Researcher: Which surface of the target, a COMM domain-containing protein from mosquitoes (Culicidae), does this minibinder cover?

The target sequence: MHDLLINVTSEQNFGQTVHLLIDYLLEVPKSPTTKQKLSTLLNVPSAGDDLTVTLKLVENLFRQFCLNELTEAELRAHFSNLTAATQATLVDVLEQRKPEVAQFLINEVNAKAHPLMESFDWDVKWIMGNSSLASVREQIATVALNCRGKDQRLQQVRFEMDRARLGEMIRLLEEVGGGGVVDK

The starting binder: SSPPSPSYRELVRRALERFYDLGGDPGFYIDEETYEKLLELLSEMPRRDVEAFARQLREVLERVRDQ

Predicted starting complex, target first:
Amino acid sequence: MHDLLINVTSEQNFGQTVHLLIDYLLEVPKSPTTKQKLSTLLNVPSAGDDLTVTLKLVENLFRQFCLNELTEAELRAHFSNLTAATQATLVDVLEQRKPEVAQFLINEVNAKAHPLMESFDWDVKWIMGNSSLASVREQIATVALNCRGKDQRLQQVRFEMDRARLGEMIRLLEEVGGGGVVDK
Amino acid sequence: SSPPSPSYRELVRRALERFYDLGGDPGFYIDEETYEKLLELLSEMPRRDVEAFARQLREVLERVRDQ
Repeated sequence: MHDLLINVTSEQNFGQTVHLLIDYLLEVPKSPTTKQKLSTLLNVPSAGDDLTVTLKLVENLFRQFCLNELTEAELRAHFSNLTAATQATLVDVLEQRKPEVAQFLINEVNAKAHPLMESFDWDVKWIMGNSSLASVREQIATVALNCRGKDQRLQQVRFEMDRARLGEMIRLLEEVGGGGVVDK
Repeated sequence: SSPPSPSYRELVRRALERFYDLGGDPGFYIDEETYEKLLELLSEMPRRDVEAFARQLREVLERVRDQ
């Protein structure tokens, strides 16, 4: 708790990092690309639980502040490990983005209690082809969807696909999500 | 009168069946149980969340492509 955001790689980048934390809060589902950028900026490894716990704690504080459930003084107290100047930057960015966050949170409540997919993770591995040419390398993407069911249990749906199938899956999802429009 | 439009769940089911019907495809490794969970998940997600997911997967594809 006392070490929230203490490891930000640059004070110059702190405002940018806060903006990215807010961007991540607004994402549904949570983007692993944004999470990886945050891992770098916060200097917290994405492997293990430390980043996930940190982001959850920070998100909860940002939500409370933007809903006026947490005062500036209380917010600063949660970040007492940061300098007063850095705390001021945190508050300034949150105040700037507050209408956007508050509207998102109101819409979230009005739409449904919980999204079914909260986030996903991905990894890429190389495999050698089984052809007589032997030199062919194939990339396999492993995707893990982190979902929460009606019973609030976290579930993970895992599958693997090569690059071509990933592309086809993306096109199909764009088609379904866009209501018959495939263009971006 | 015109025929009714397919439901959102039906559109998702049709999209996933194209992948599943290929059977034995080395590019898509999924068992029956996982397929059914994926169908249920995607069909219950709001459309705008499916659209956002597709966009995020495209970012993944670009990173794989650049390697």

Modeller: It covers a largely hydrophobic face formed by several strands and the helix near the target's C-terminus. All structures and outcomes here come from computational prediction, not measurement.

Researcher: The first mutant changes Phe53 to Tyr in the binder's third helix.

Modeller: Phe53 sits among target Pro29, Met117, Phe120, Leu145 and Leu173. Tyrosine is predicted to impair binding. No reliable pose emerges, perhaps because a hydroxyl is costly to bury in such greasy surroundings.

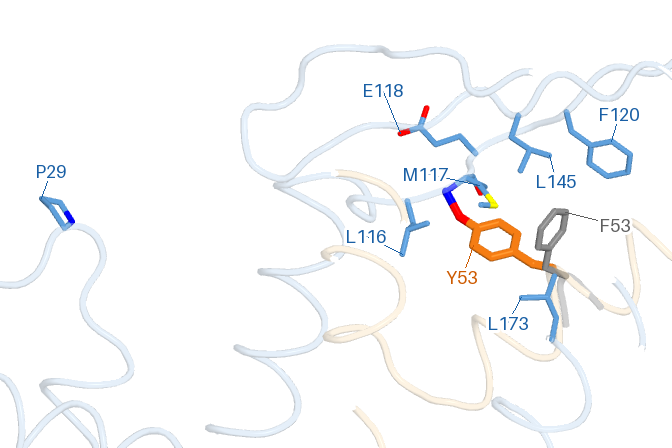
Phe53 to Tyr near target Phe120 and Leu173, with the old side chain gray, the new one orange and target residues blue. Only one of the repeated predictions is pictured each time, with dashes for its possible hydrogen bonds; some don't hold up in repeat predictions, and the text doesn't count them.

Researcher: What about Leu38 to Ala, in the second helix?

Modeller: Leu38 rests against target Phe159. The mutant is predicted to bind more weakly. Its placement is uncertain, but alanine is probably too short to cover that ring.

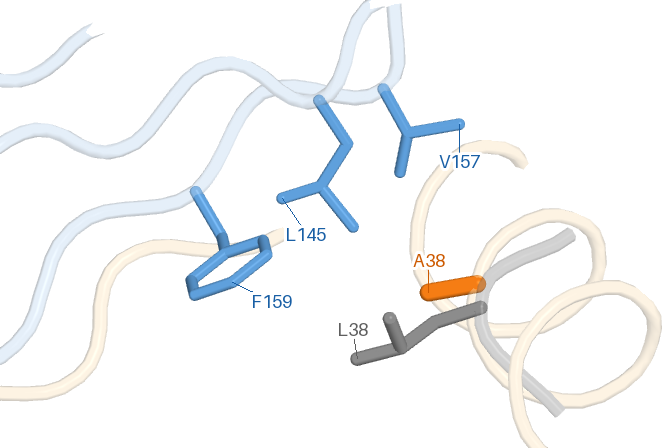
Leu38 to Ala, overlaid on the earlier pose, near target Val157 and Phe159.

Researcher: And Glu51 to Arg?

Modeller: Glu51, in the third helix, touches target Gly177. This substitution is predicted to improve binding. Arginine hydrogen-bonds to the Gly177 backbone, plausibly satisfying a carbonyl at the helix end, which glutamate cannot do. Arg51 joins the parent sequence.

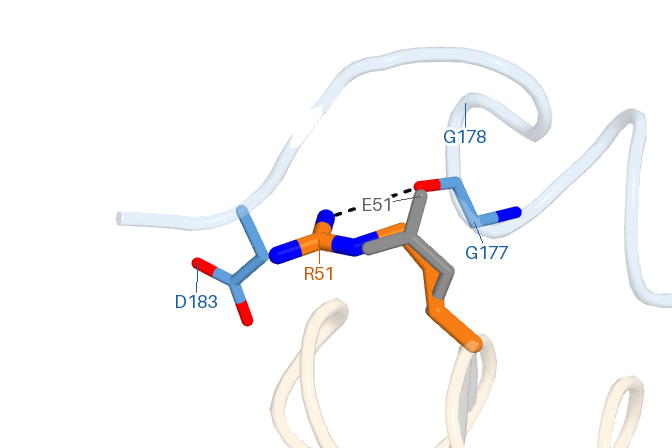
Glu51 to Arg beside target Gly177 and Gly178.

Researcher: How does Val12 to Lys with Phe28 to Leu fare?

Modeller: Val12, in the first helix, meets target Val176, while the loop residue Phe28 lies over target Glu160, Met161 and Arg165. The pair is predicted to impair binding. The pose shifts, lysine only grazes Val176, and leucine loses Glu160. Either loss of packing could be responsible.

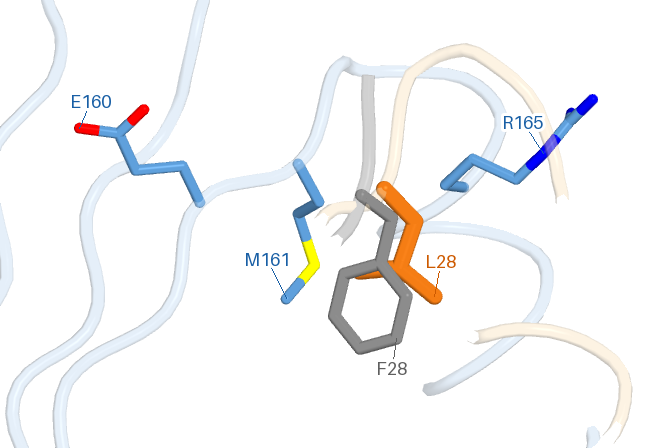
Phe28 to Leu near target Met161 and Arg165, with the old binder overlaid on the new pose.

Researcher: Take Leu16 to Val with Leu57 to Lys.

Modeller: Leu16, in the first helix, touches target Leu172; Leu57, in the third, lies against target Phe120 and Ile170. This mutant is predicted to bind far more weakly. There is no dependable pose. Burying lysine's charge is a likely cause, though valine may contribute.

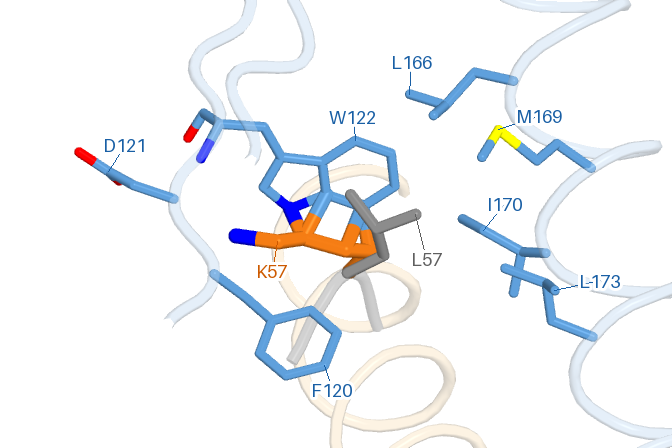
Leu57 to Lys near target Phe120 and Ile170.

Researcher: What about Ala52 to Ile and Gln56 to Glu, both in the third helix?

Modeller: Ala52 just brushes target Val28 and Pro29. Gln56 hydrogen-bonds to the Pro29 backbone and touches target Ser31 and Phe120. Weaker binding is predicted. Isoleucine reaches target Met117, but binder Leu41 and Met45 lose it, and glutamate keeps only Phe120. Displaced packing or the missing hydrogen-bond donor could explain this.

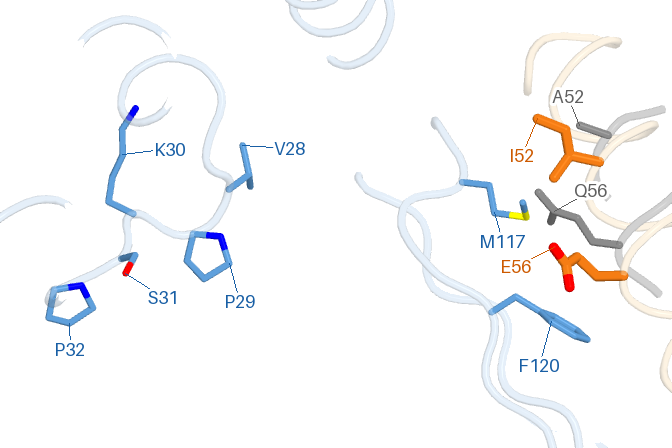
Gln56 to Glu and Ala52 to Ile near target Pro29, Met117 and Phe120.

Researcher: And Leu16 to Met with Phe53 to Leu?

Modeller: Leu16 contacts target Leu172, and Phe53 contacts target Met117, Phe120, Leu145 and Leu173. Predicted binding is about unchanged, so the parent sequence stays. Methionine retains Leu172, while leucine holds only Met117 and Leu173. Remaining nonpolar may make the smaller side chain tolerable here.

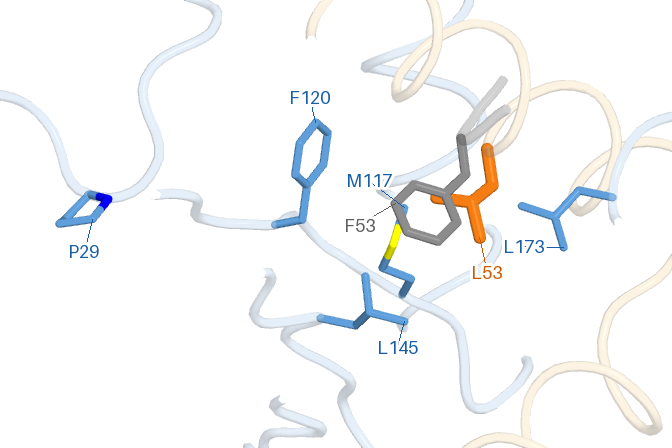
Phe53 to Leu near target Met117 and Leu173.

Researcher: Suppose Leu16 goes to Arg and Val64 to Leu.

Modeller: Leu16 lies on target Leu172. Val64, past the third helix, touches target Val124 and makes backbone hydrogen bonds to target Gln139 and Arg163. The prediction is essentially level, and neither is kept. In a shifted pose, arginine finds no lasting partner, while leucine adds packing on Gln139 and Arg163 but loses the Gln139 bond. Gains and losses may cancel.

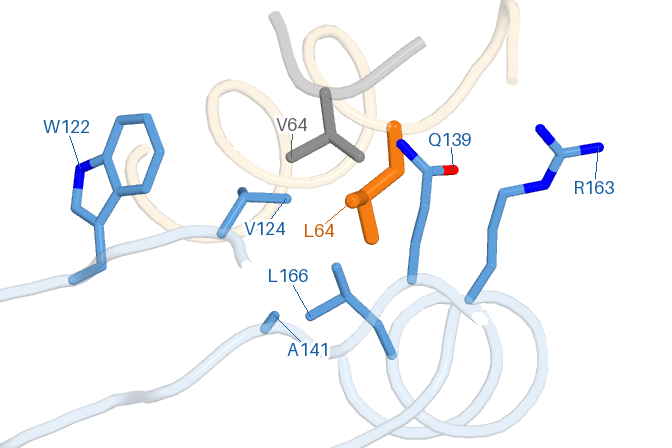
Val64 to Leu near target Val124, Gln139 and Arg163.

Researcher: What happens with Leu42 to Ile and Leu57 to Lys?

Modeller: Leu42, in the second helix, touches target Leu173, and Leu57 meets target Phe120 and Ile170. Together they are predicted to impair binding severely. Again no credible pose forms. The recurring lysine is the natural suspect, although neither mutant isolates it.

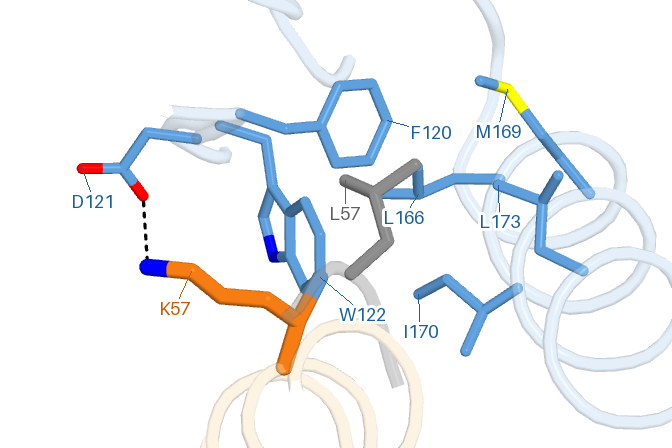
Leu57 to Lys beside target Phe120, Leu166 and Ile170.

Researcher: How about Gly23 to Tyr with Leu61 to Gln?

Modeller: Gly23, in a loop, scarcely reaches target Arg165. Leu61, in the third helix, contacts target Arg163, Leu166 and Ile170. Binding is predicted to stay much the same, so neither is adopted. Tyrosine leans on Arg165, and glutamine keeps leucine's partners while adding a backbone hydrogen bond to Arg163. Position 61 seems able to accept a polar tip.

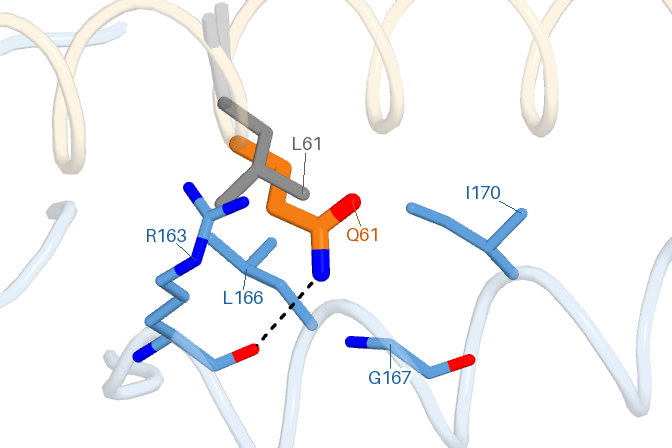
Leu61 to Gln near target Arg163, Leu166 and Ile170.

Researcher: And Met45 to Gln with Phe53 to Leu?

Modeller: Met45, in the loop before the third helix, shares target Met117 with Phe53, which also touches target Phe120, Leu145 and Leu173. The mutant is predicted to bind more weakly. Glutamine makes only glancing contact, and leucine again loses Phe120 and Leu145. Since Leu53 is tolerated alongside Met16, the glutamine or the combined thinning of this patch may be to blame.

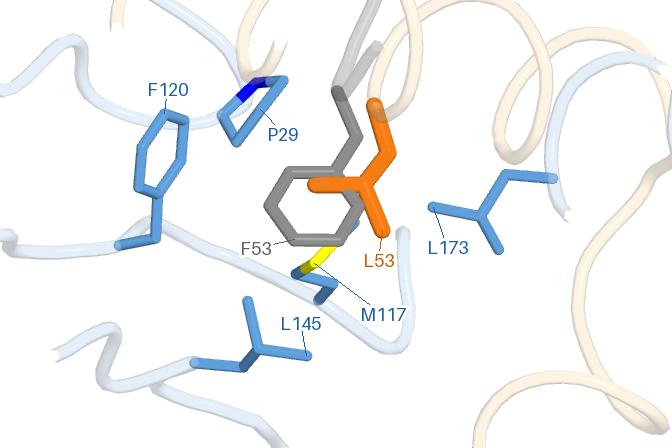
Phe53 to Leu near target Met117, Phe120 and Leu145.

Researcher: What does Leu57 to Met do alone?

Modeller: Leu57 spans target Phe120 and Ile170. Methionine is predicted to impair binding greatly. It keeps Ile170 but trades Phe120 for target Leu166, and binder Gln56 loses its hydrogen bond to target Pro29. Alongside the lysine mutants, this suggests the site needs leucine's branched shape as well as its hydrophobicity.

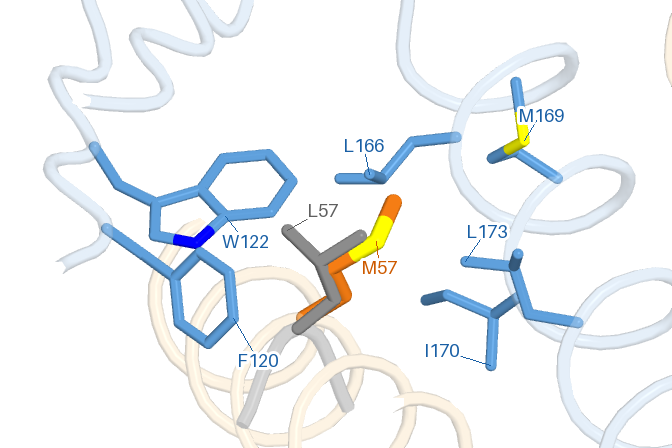
Leu57 to Met among target Phe120, Leu166 and Ile170.

Researcher: Consider Ala54 to Ile with Leu61 to Arg.

Modeller: Ala54, in the third helix, touches target Leu173, and Leu61 meets target Arg163, Leu166 and Ile170. This mutant is predicted to bind more tightly and becomes the parent sequence. The pose shifts, and isoleucine extends to target Glu174. Arginine keeps leucine's partners and adds a backbone hydrogen bond to Arg163, despite their like charges. Fuller packing may help, but neither substitution can be credited separately.

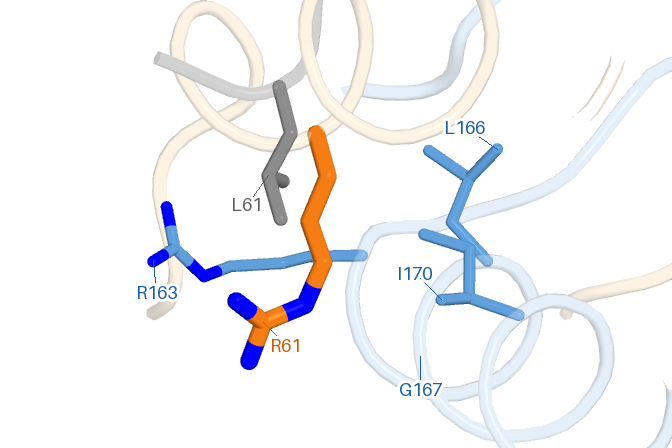
Leu61 to Arg near target Arg163, Leu166 and Ile170.

Researcher: And Leu22 to Tyr, in the first helix?

Modeller: Leu22 only skims target Arg165 and Glu168. No real change in binding is predicted, and leucine stays. Tyrosine makes no persistent contact, so there is probably little gained or lost.

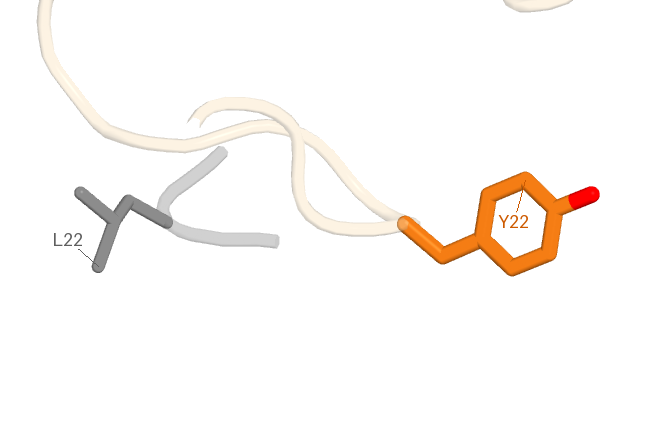
Leu22 to Tyr, with the old binder overlaid on the new pose and no target residue close enough to draw.

Researcher: What about Phe19 to Val with Tyr29 to Arg?

Modeller: Phe19, in the first helix, touches target Met161, Arg165, Glu168, Met169 and Leu172, with a backbone hydrogen bond to Arg165. The loop residue Tyr29 pairs backbone to backbone with target Glu160. The combination is predicted to improve binding, and both carry forward. Arginine keeps that pairing, adds a salt bridge to Glu160 and reaches target Ile140. Valine retains Arg165, Glu168 and Met169, while binder Leu22 and Gly23 engage Arg165. Charge pairing, closer seating of the helix, or both may account for it.

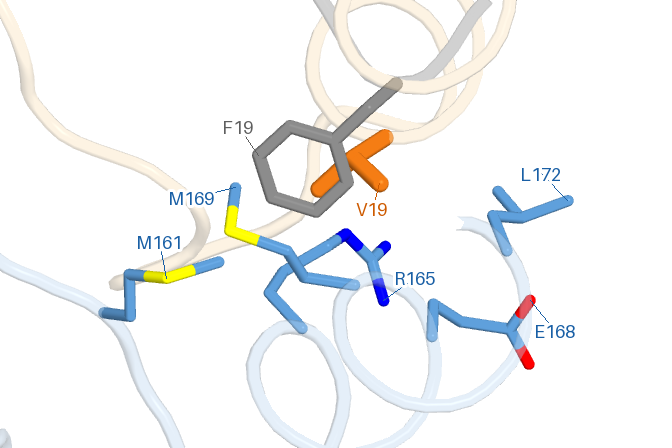
Phe19 to Val near target Arg165, Glu168 and Met169.

Researcher: How does Pro46 to Thr with Phe53 to His fare?

Modeller: Pro46, in a loop, rests on target His114 and Leu116. Phe53 now contacts target Phe120, Leu145, Phe159, Met169 and Leu173. Much weaker binding is predicted. Threonine has no stable partner, and histidine touches only target Met117. As with tyrosine, a polar ring probably suits this pocket poorly, though losing proline may also matter.

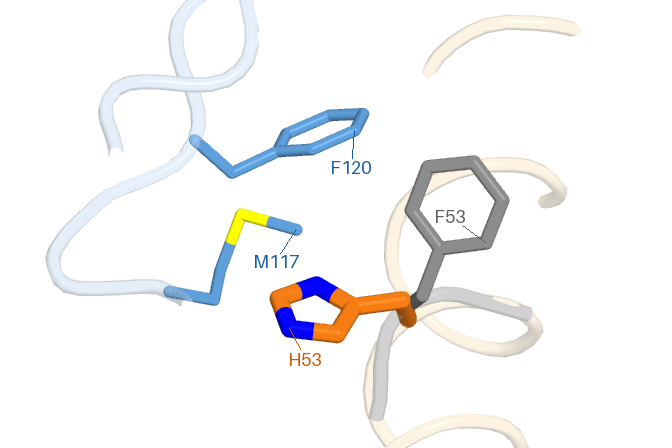
Phe53 to His near target Met117 and Phe120, with the old binder overlaid on the new pose.

Researcher: And Val19 to Phe with Val64 to Ile?

Modeller: Val19 touches target Arg165, Glu168 and Met169; Val64 touches target Val124, Gln139, Ala141 and Arg163. The pair is predicted to impair binding. Isoleucine keeps valine's partners and phenylalanine regains target Leu172, but binder Leu22 loses Arg165. The ring may prop the helix away, though the contacts don't settle the cause.

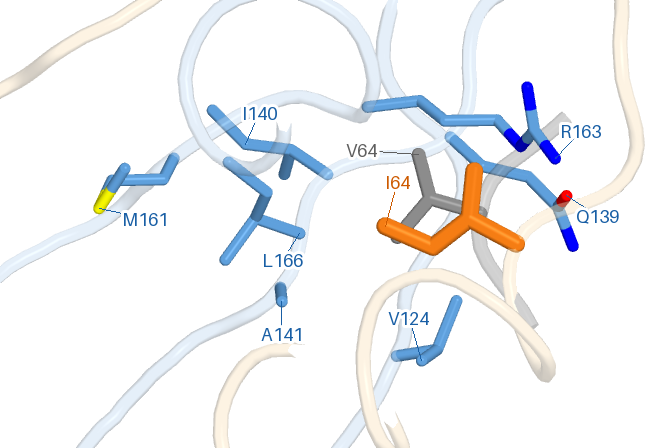
Val64 to Ile near target Val124, Gln139 and Ala141.

Researcher: Which design comes out best overall?

Modeller: The one carrying Val19, Arg29, Arg51, Ile54 and Arg61. It is predicted to bind far more tightly than the start, with a confidently modelled interface.

Its sequence: SSPPSPSYRELVRRALERVYDLGGDPGFRIDEETYEKLLELLSEMPRRDVRAFIRQLREVRERVRDQ

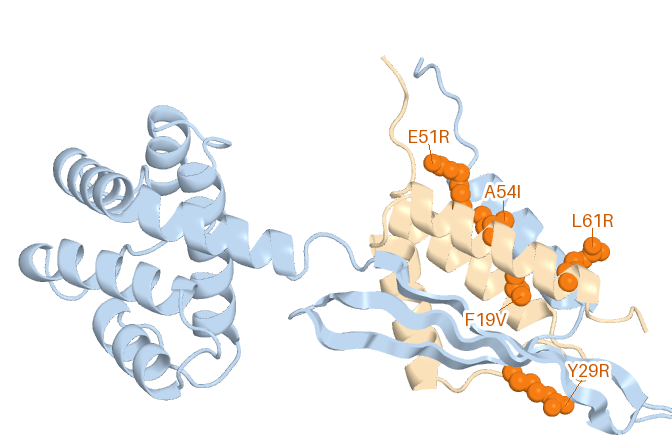
The final complex, with the target pale blue, the binder pale orange and side chains differing from the start as orange spheres.

Researcher: What does this target want from a binder?

Modeller: The predictions favor a hydrophobic core: binder Phe53 against target Phe120, Leu145 and Leu173, Leu57 between target Phe120 and Ile170, and Leu38 on target Phe159. They disfavor polar rings at 53, lysine or methionine at 57, and shortening 38 to alanine.

Around that core, they favor arginine at binder position 51, although its bond to target Gly177 does not persist in the final model. They also favor two pairs whose members remain unseparated: Ile54 with Arg61 along the target helix, and compact Val19 with Arg29, whose charge complements target Glu160. Binder positions 16 and 22 appear more permissive.